# Designing a minibinder against a nuclease A inhibitor-like protein

The target, a bacterial nuclease A inhibitor-like protein: MNGIDQLKKSSEGLLWISEANYPFEIFTWDNTDILTSALVLKRAGYPPDTPIEVQTLDQFFAPATTEEDWHNEAEKAQVKQYQALEQTLSDCLTDIQVYRLGSTTIDIYIAGKTAEGTVAGLSTKVVET

The starting 63-residue minibinder: DIEEILIYLLFFIKYYFKGNRTKRFQAFLKIQKVREANNEEEKREALRELIKFIYYFFRRALQ

Modelled complex:
Amino acid sequence: MNGIDQLKKSSEGLLWISEANYPFEIFTWDNTDILTSALVLKRAGYPPDTPIEVQTLDQFFAPATTEEDWHNEAEKAQVKQYQALEQTLSDCLTDIQVYRLGSTTIDIYIAGKTAEGTVAGLSTKVVET
Amino acid sequence: DIEEILIYLLFFIKYYFKGNRTKRFQAFLKIQKVREANNEEEKREALRELIKFIYYFFRRALQ
């Protein structure tokens, strides 16, 4: 099973949670040598002067991957799902950066390099008003 | 009645947990559980869990 298939399986049925909840979508970008904020903005269809924040993978997932004693069993299972997704991303991609595009309704690109050297990963959305 | 309570709690979460991505994520997750509940009993239980969560962090914030 290749890395993209693993990402699809690990992310299926999972939502990122904010003021509105969005699923993860697979993306792959052809003919890409260098992962930069400028590349991400261009591929996502944003102007080059769009506000962009860069986070590590751990920083992005931290809200979802910490089990707490007040979690019920369903919530503990969900933490394990997010932990597994984060691990799958780390196993399948190198040099991962999380790009947050725009404000209020923020496009998220969890982007890294495949073994073949192309840029790929997961996208989702966050609403922060 | 429950939806009115949720509206006030949503306003509280947005304001009180502003800038705290972890608390916001966890609070909105519990709100999702209230909205996804299949019957009134499940909805009331999910709401109690949300209120316990908010009360726990509200107490700590006052200290």

The target site combines loops (W16 to E19, N21, E68, W70 to N72, E128, T129), helices (P63, A64, E75, Q78, Y82) and strands (E53, Q55, R100, V127). The binder meets it mainly with helix 2, flanked by helices 1 and 3.

All structures and binding effects here come from computation, with nothing measured. Each candidate carries substitutions in the binder and is compared with the baseline, the best design so far.

## F25M

What happens when methionine replaces F25, which rests in helix 2 against the target's W16, I17, P63, A64 and Y82?

The modelled interaction gets weaker. M25 keeps these contacts except Y82. Binder Q26 loses hydrogen bonds to the target's H71 and P63 backbone, while binder R24 gains one to the T129 backbone. A flexible chain probably fills this hydrophobic patch less well than a ring.

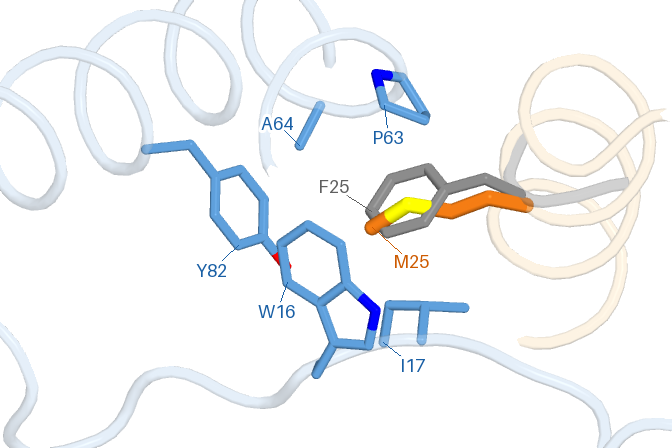
F25M near target W16, I17, P63, A64 and Y82, with the old side chain gray, the new one orange and target residues blue. These views use one predicted model apiece and draw its polar contacts as dashes; only those that persist from model to model count as bonds in the text.

## R21Y

Binder R21, in helix 2, forms salt bridges with the target's E53 and E128, close to the like-charged R100. How does tyrosine fare?

It ranks lower. Y21 only grazes the target's P63 and E128. The likely cost is losing a long, charged side chain that can reach polar partners.

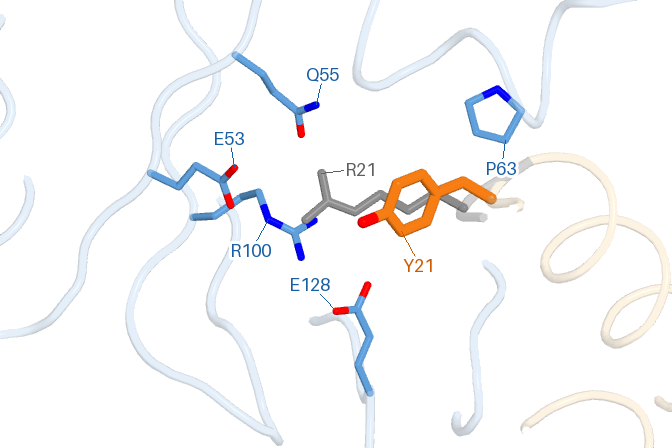
R21Y with target E53, Q55, P63, R100 and E128.

## K14H

In helix 1, binder K14 lies against the target's E19 and T129, with a salt bridge to the first and a hydrogen bond to the second. What does histidine do?

The substitution is predicted to be neutral, and the baseline stays. H14 merely brushes T129, so the contacts do not explain why so little changes.

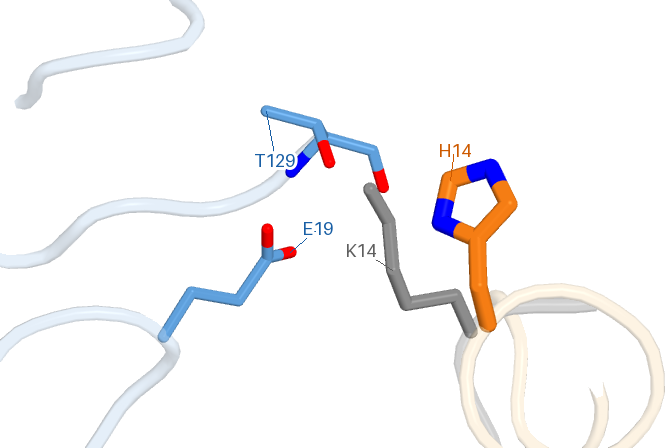
K14H with target E19 and T129.

## R21E and F25Q

Binder R21 pairs with the target's E53 and E128, and F25 covers the patch around W16 and I17. What follows from glutamate at 21 and glutamine at 25?

The predicted effect is strongly negative, and the binder cannot be placed reliably. Glutamate would face acidic residues and glutamine would put a polar group on a hydrophobic surface, but this candidate cannot separate their effects.

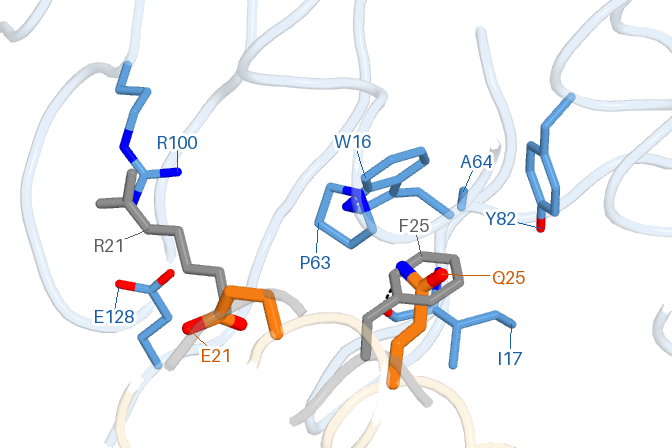
R21E and F25Q with target W16, I17, P63, A64, Y82, R100 and E128.

## K30L

Binder K30, in helix 2, leans on the target's W70 and forms a salt bridge with E75. What is the effect of leucine?

K30L is predicted to be beneficial and enters the baseline. L30 itself has no consistent target contact, but the binder shifts. Its R21 leaves the target's E53, E128 and R100 to touch P63 and hydrogen-bond to the Q59 backbone, and its K14 gains a hydrogen bond to the T129 backbone. The benefit may come from this repositioning.

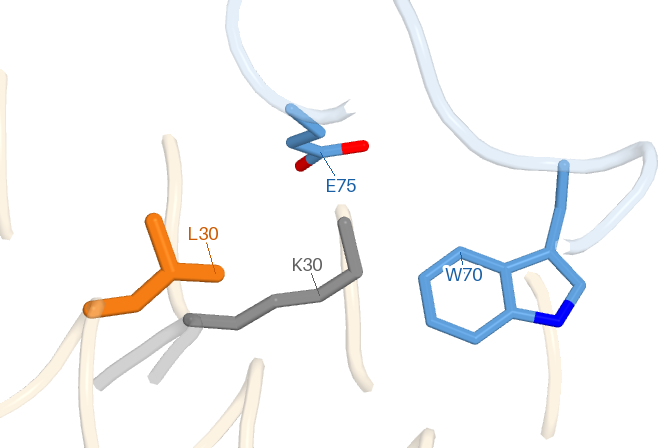
K30L with target W70 and E75.

## K14D

Binder K14 now has a salt bridge to the target's E19 and hydrogen bonds to T129, including its backbone. How does aspartate compare?

The modelled interaction gets much weaker. D14 puts a negative charge beside E19, and the binder moves: R21 returns to the target's E53 and E128, and T22 loses a hydrogen bond to E68. Since histidine was tolerated, repulsion probably matters more than the missing lysine contacts.

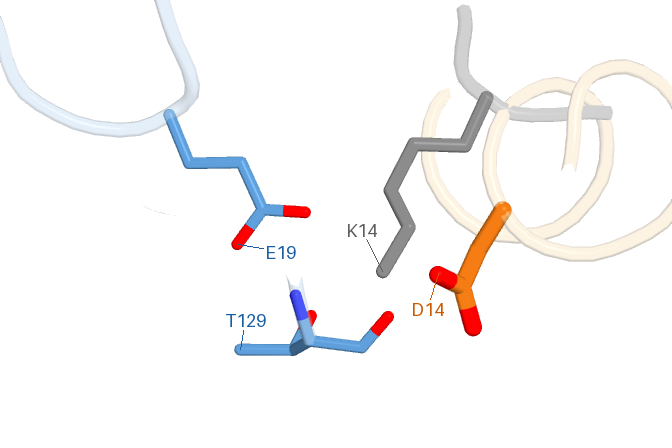
K14D with target E19 and T129.

## L10F

Binder L10, in helix 1, sits against the target's E19. What comes of phenylalanine?

The candidate ranks higher, so L10F joins K30L in the baseline. F10 touches the same residue. Its broader ring may cover the carbon portion of E19 better, though no new partner accounts for the gain.

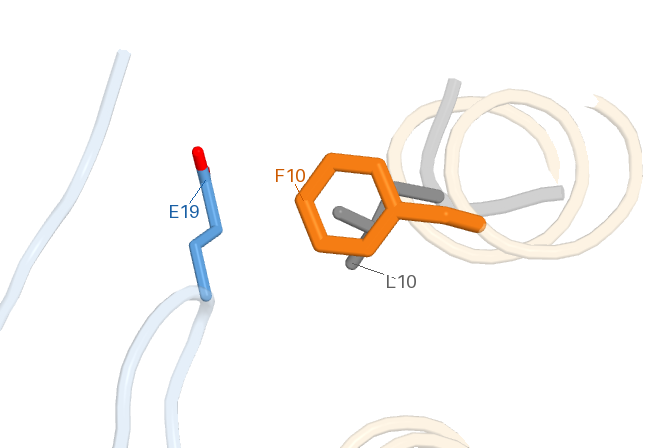
L10F with target E19.

## T22F

In helix 2, binder T22 touches the target's P63, T66 and E68, and hydrogen-bonds to E68. What does phenylalanine change?

T22F is predicted to be harmful. The ring contacts the target's A62, P63 and T66 but leaves E68. The binder shifts, losing the backbone hydrogen bonds made by K14 and R21, and R21 turns toward the target's E53 and R100. The ring may be too bulky here.

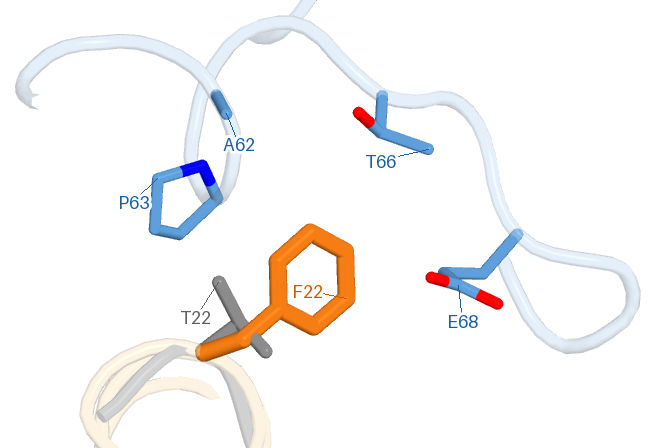
T22F with target A62, P63, T66 and E68, the old binder laid onto the new pose.

## F10W and K14Q

Binder F10 and K14 both meet the target's E19, and K14 also bonds to T129. How do tryptophan at 10 and glutamine at 14 perform?

This pair ranks far lower, with no dependable binding pose. A larger ring could crowd E19, and glutamine cannot form a salt bridge with it. Either or both could be responsible.

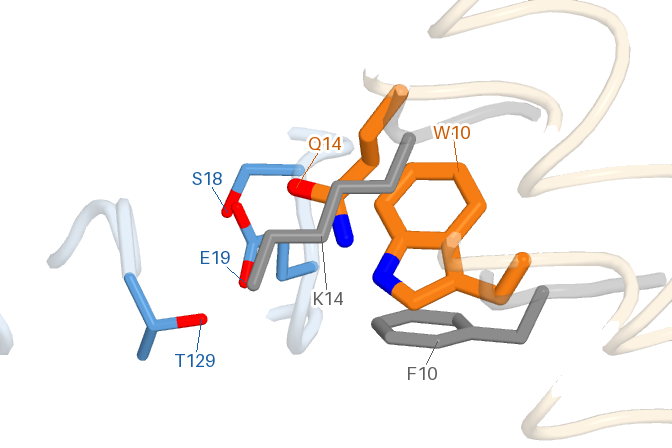
F10W and K14Q with target S18, E19 and T129, the variant laid onto the earlier design's pose.

## R21L and T22L

Binder R21 touches the target's P63 and bonds to the Q59 backbone, while T22 touches P63 and T66 and bonds to E68. What if both become leucine?

The combination is predicted to be highly deleterious. The leucines preserve the packing, but the hydrogen bonds disappear. Packing alone seems insufficient along this polar edge, although the cost cannot be assigned to one position.

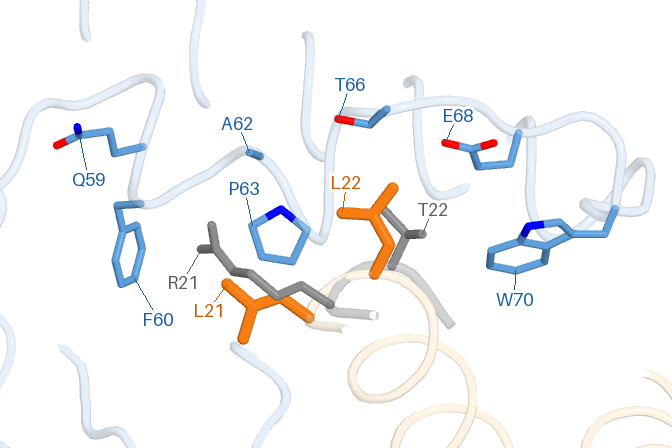
R21L and T22L with target Q59, P63, T66 and E68 among the surrounding residues.

## L29K

Binder L29, in helix 2, rests on the target's I17 and Q78. How does lysine do?

Its predicted effect is negative. K29 keeps those contacts and adds a hydrogen bond to Q78, but the binder shifts and its K14 and R21 lose their bonds to the target backbone. The new bond probably fails to repay the cost of placing a charge beside hydrophobic I17.

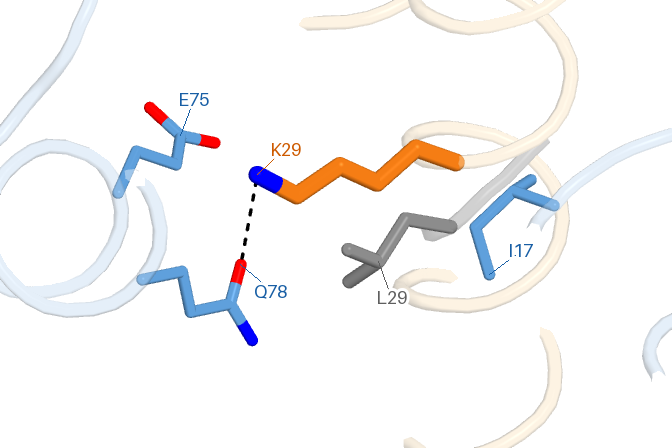
L29K with target I17, E75 and Q78.

## K14L and F28L

Binder K14 bonds to the target's E19 and T129, and F28, in helix 2, lies over S18 and E19. What results from leucine at both?

The modelled interaction becomes far weaker. L14 only packs against E19, and L28 reaches only S18. Binder R21 trades the target's Q59 and P63 for E128, and T22 loses its bond to E68 as binder K23 gains a salt bridge there. A looser hold around E19 is a plausible cause, with neither substitution singled out.

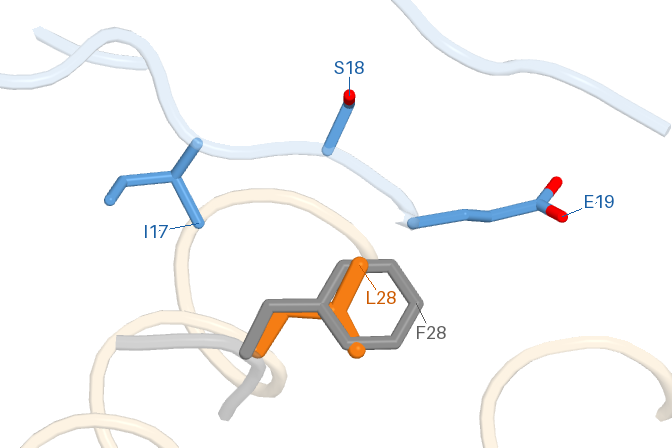
F28L with target I17, S18 and E19.

## K14S and F28S

What about serine in place of the same binder residues, K14 at the target's E19 and T129, and F28 at S18 and E19?

The pair is predicted to be very harmful, and no trustworthy pose emerges. Such short side chains would probably leave this target loop uncovered. Again, the individual effects are unknown.

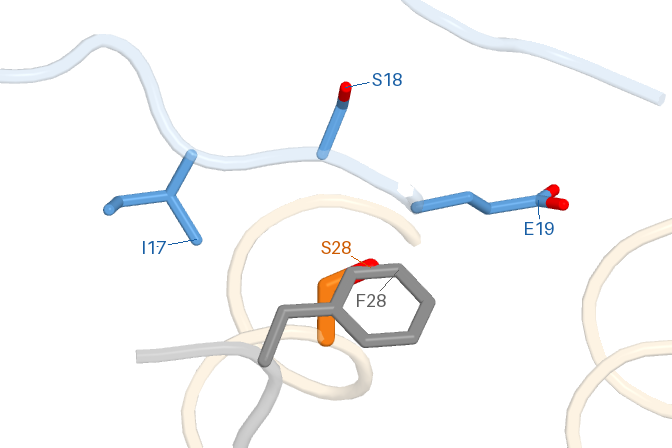
F28S with target I17, S18 and E19.

## F10Y and F25R

Binder F10 touches the target's E19, and F25 sits among W16, I17, P63, A64 and Y82. How do tyrosine at 10 and arginine at 25 compare?

The candidate ranks much lower, and its placement is uncertain. Burying arginine's charge in a hydrophobic patch is a likely problem, but tyrosine's added hydroxyl may contribute too.

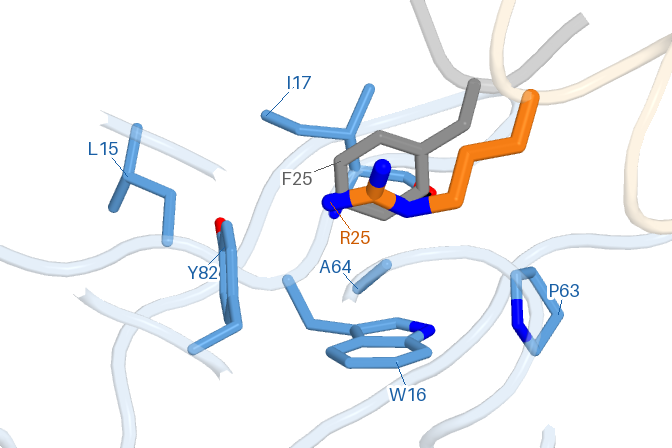
F25R with target L15, W16, I17, P63, A64 and Y82.

## T22V and K33R

Binder T22 touches the target's P63 and T66 and bonds to E68, while K33, further along helix 2, has no lasting target contact. What do valine at 22 and arginine at 33 bring?

The modelled interaction gets stronger, and both substitutions pass into the baseline. V22 touches only P63. R33 hydrogen-bonds to the target's W70 backbone, lies against N72 and forms a salt bridge with E75. The binder shifts, exchanging the backbone bonds of K14 and R21 for closer packing on T129 and a salt bridge to E53. Arginine's reach is an appealing explanation, but neither substitution is tested alone.

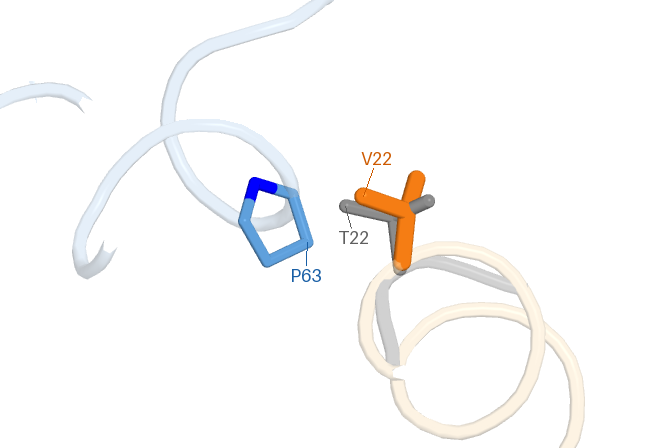
T22V with target P63, the old binder laid onto the new pose.

## Q26L

In helix 2, binder Q26 hydrogen-bonds to the target's E68 and rests on W70. What difference does leucine make?

Q26L is predicted to be harmless but no improvement, so the baseline keeps glutamine. L26 lies against both E68 and W70, and this packing may offset the missing hydrogen bond.

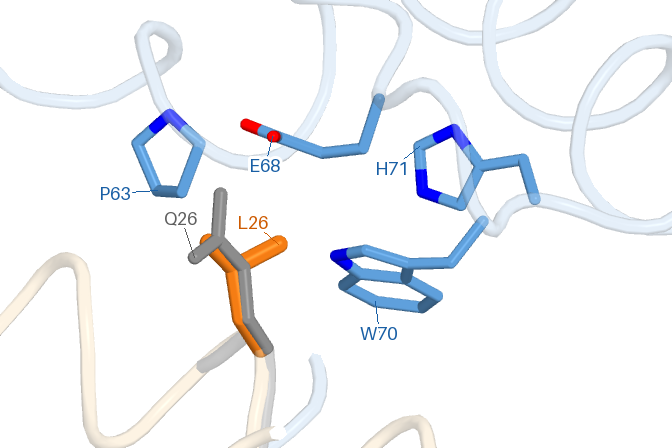
Q26L with target P63, E68, W70 and H71.

## F25Q

Binder F25 now contacts the target's W16, I17, P63 and A64. What does glutamine do on its own?

It is predicted to be severely deleterious, leaving no credible pose. A polar amide presumably cannot replace the ring on this hydrophobic surface. F25Q may therefore have been enough to explain the earlier result with R21E, although the baseline differs.

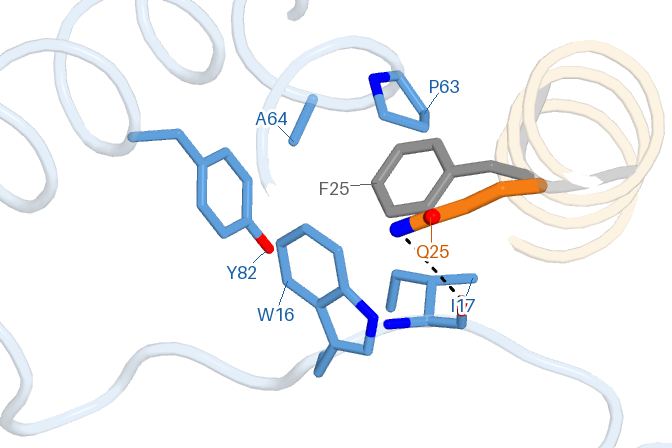
F25Q with target W16, I17, P63, A64 and Y82.

## The final design and what the target wants

The best design carries L10F, T22V, K30L and K33R. It ranks far higher than the start, and its interface is predicted with confidence.

Its sequence: DIEEILIYLFFFIKYYFKGNRVKRFQAFLLIQRVREANNEEEKREALRELIKFIYYFFRRALQ

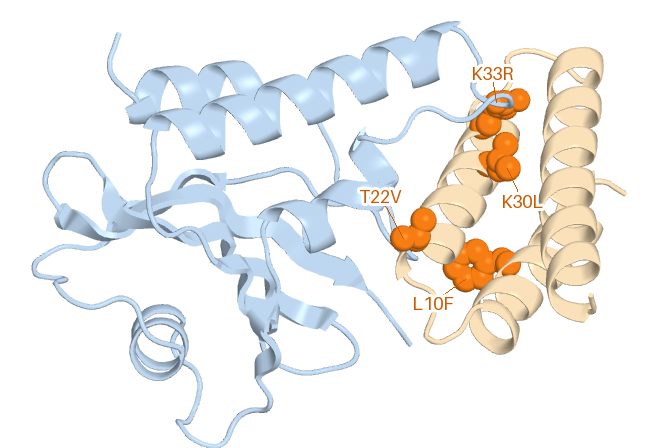
The final complex, with the target pale blue, the binder pale orange and side chains that differ from the start as orange spheres.

The predictions favor a hydrophobic center on helix 2. Binder position 25 does best with phenylalanine against the target's W16, I17, P63 and A64, and position 29 prefers leucine to lysine beside I17. Leucine is also favored at 30, which in the final model joins binder Q26, L29 and F53 around the target's W70. Position 26 accepts glutamine or leucine.

Around the target's E19, the models favor phenylalanine over leucine at binder position 10, and lysine or histidine at 14. Binder R24 supplies a salt bridge to E19, and F28 covers S18 and E19, though F28 is only ever changed together with K14.

At the edges, the favored design uses arginines to reach acidic target residues: R21 toward E53 and R33 toward E75. It has a compact valine at 22, with V22 and R33 supported only as a pair.

The predictions argue against polar or charged side chains at binder position 25, lysine at 29, an acid at 14, bulky rings at 21 or 22, and replacing both K14 and F28 with leucine or serine.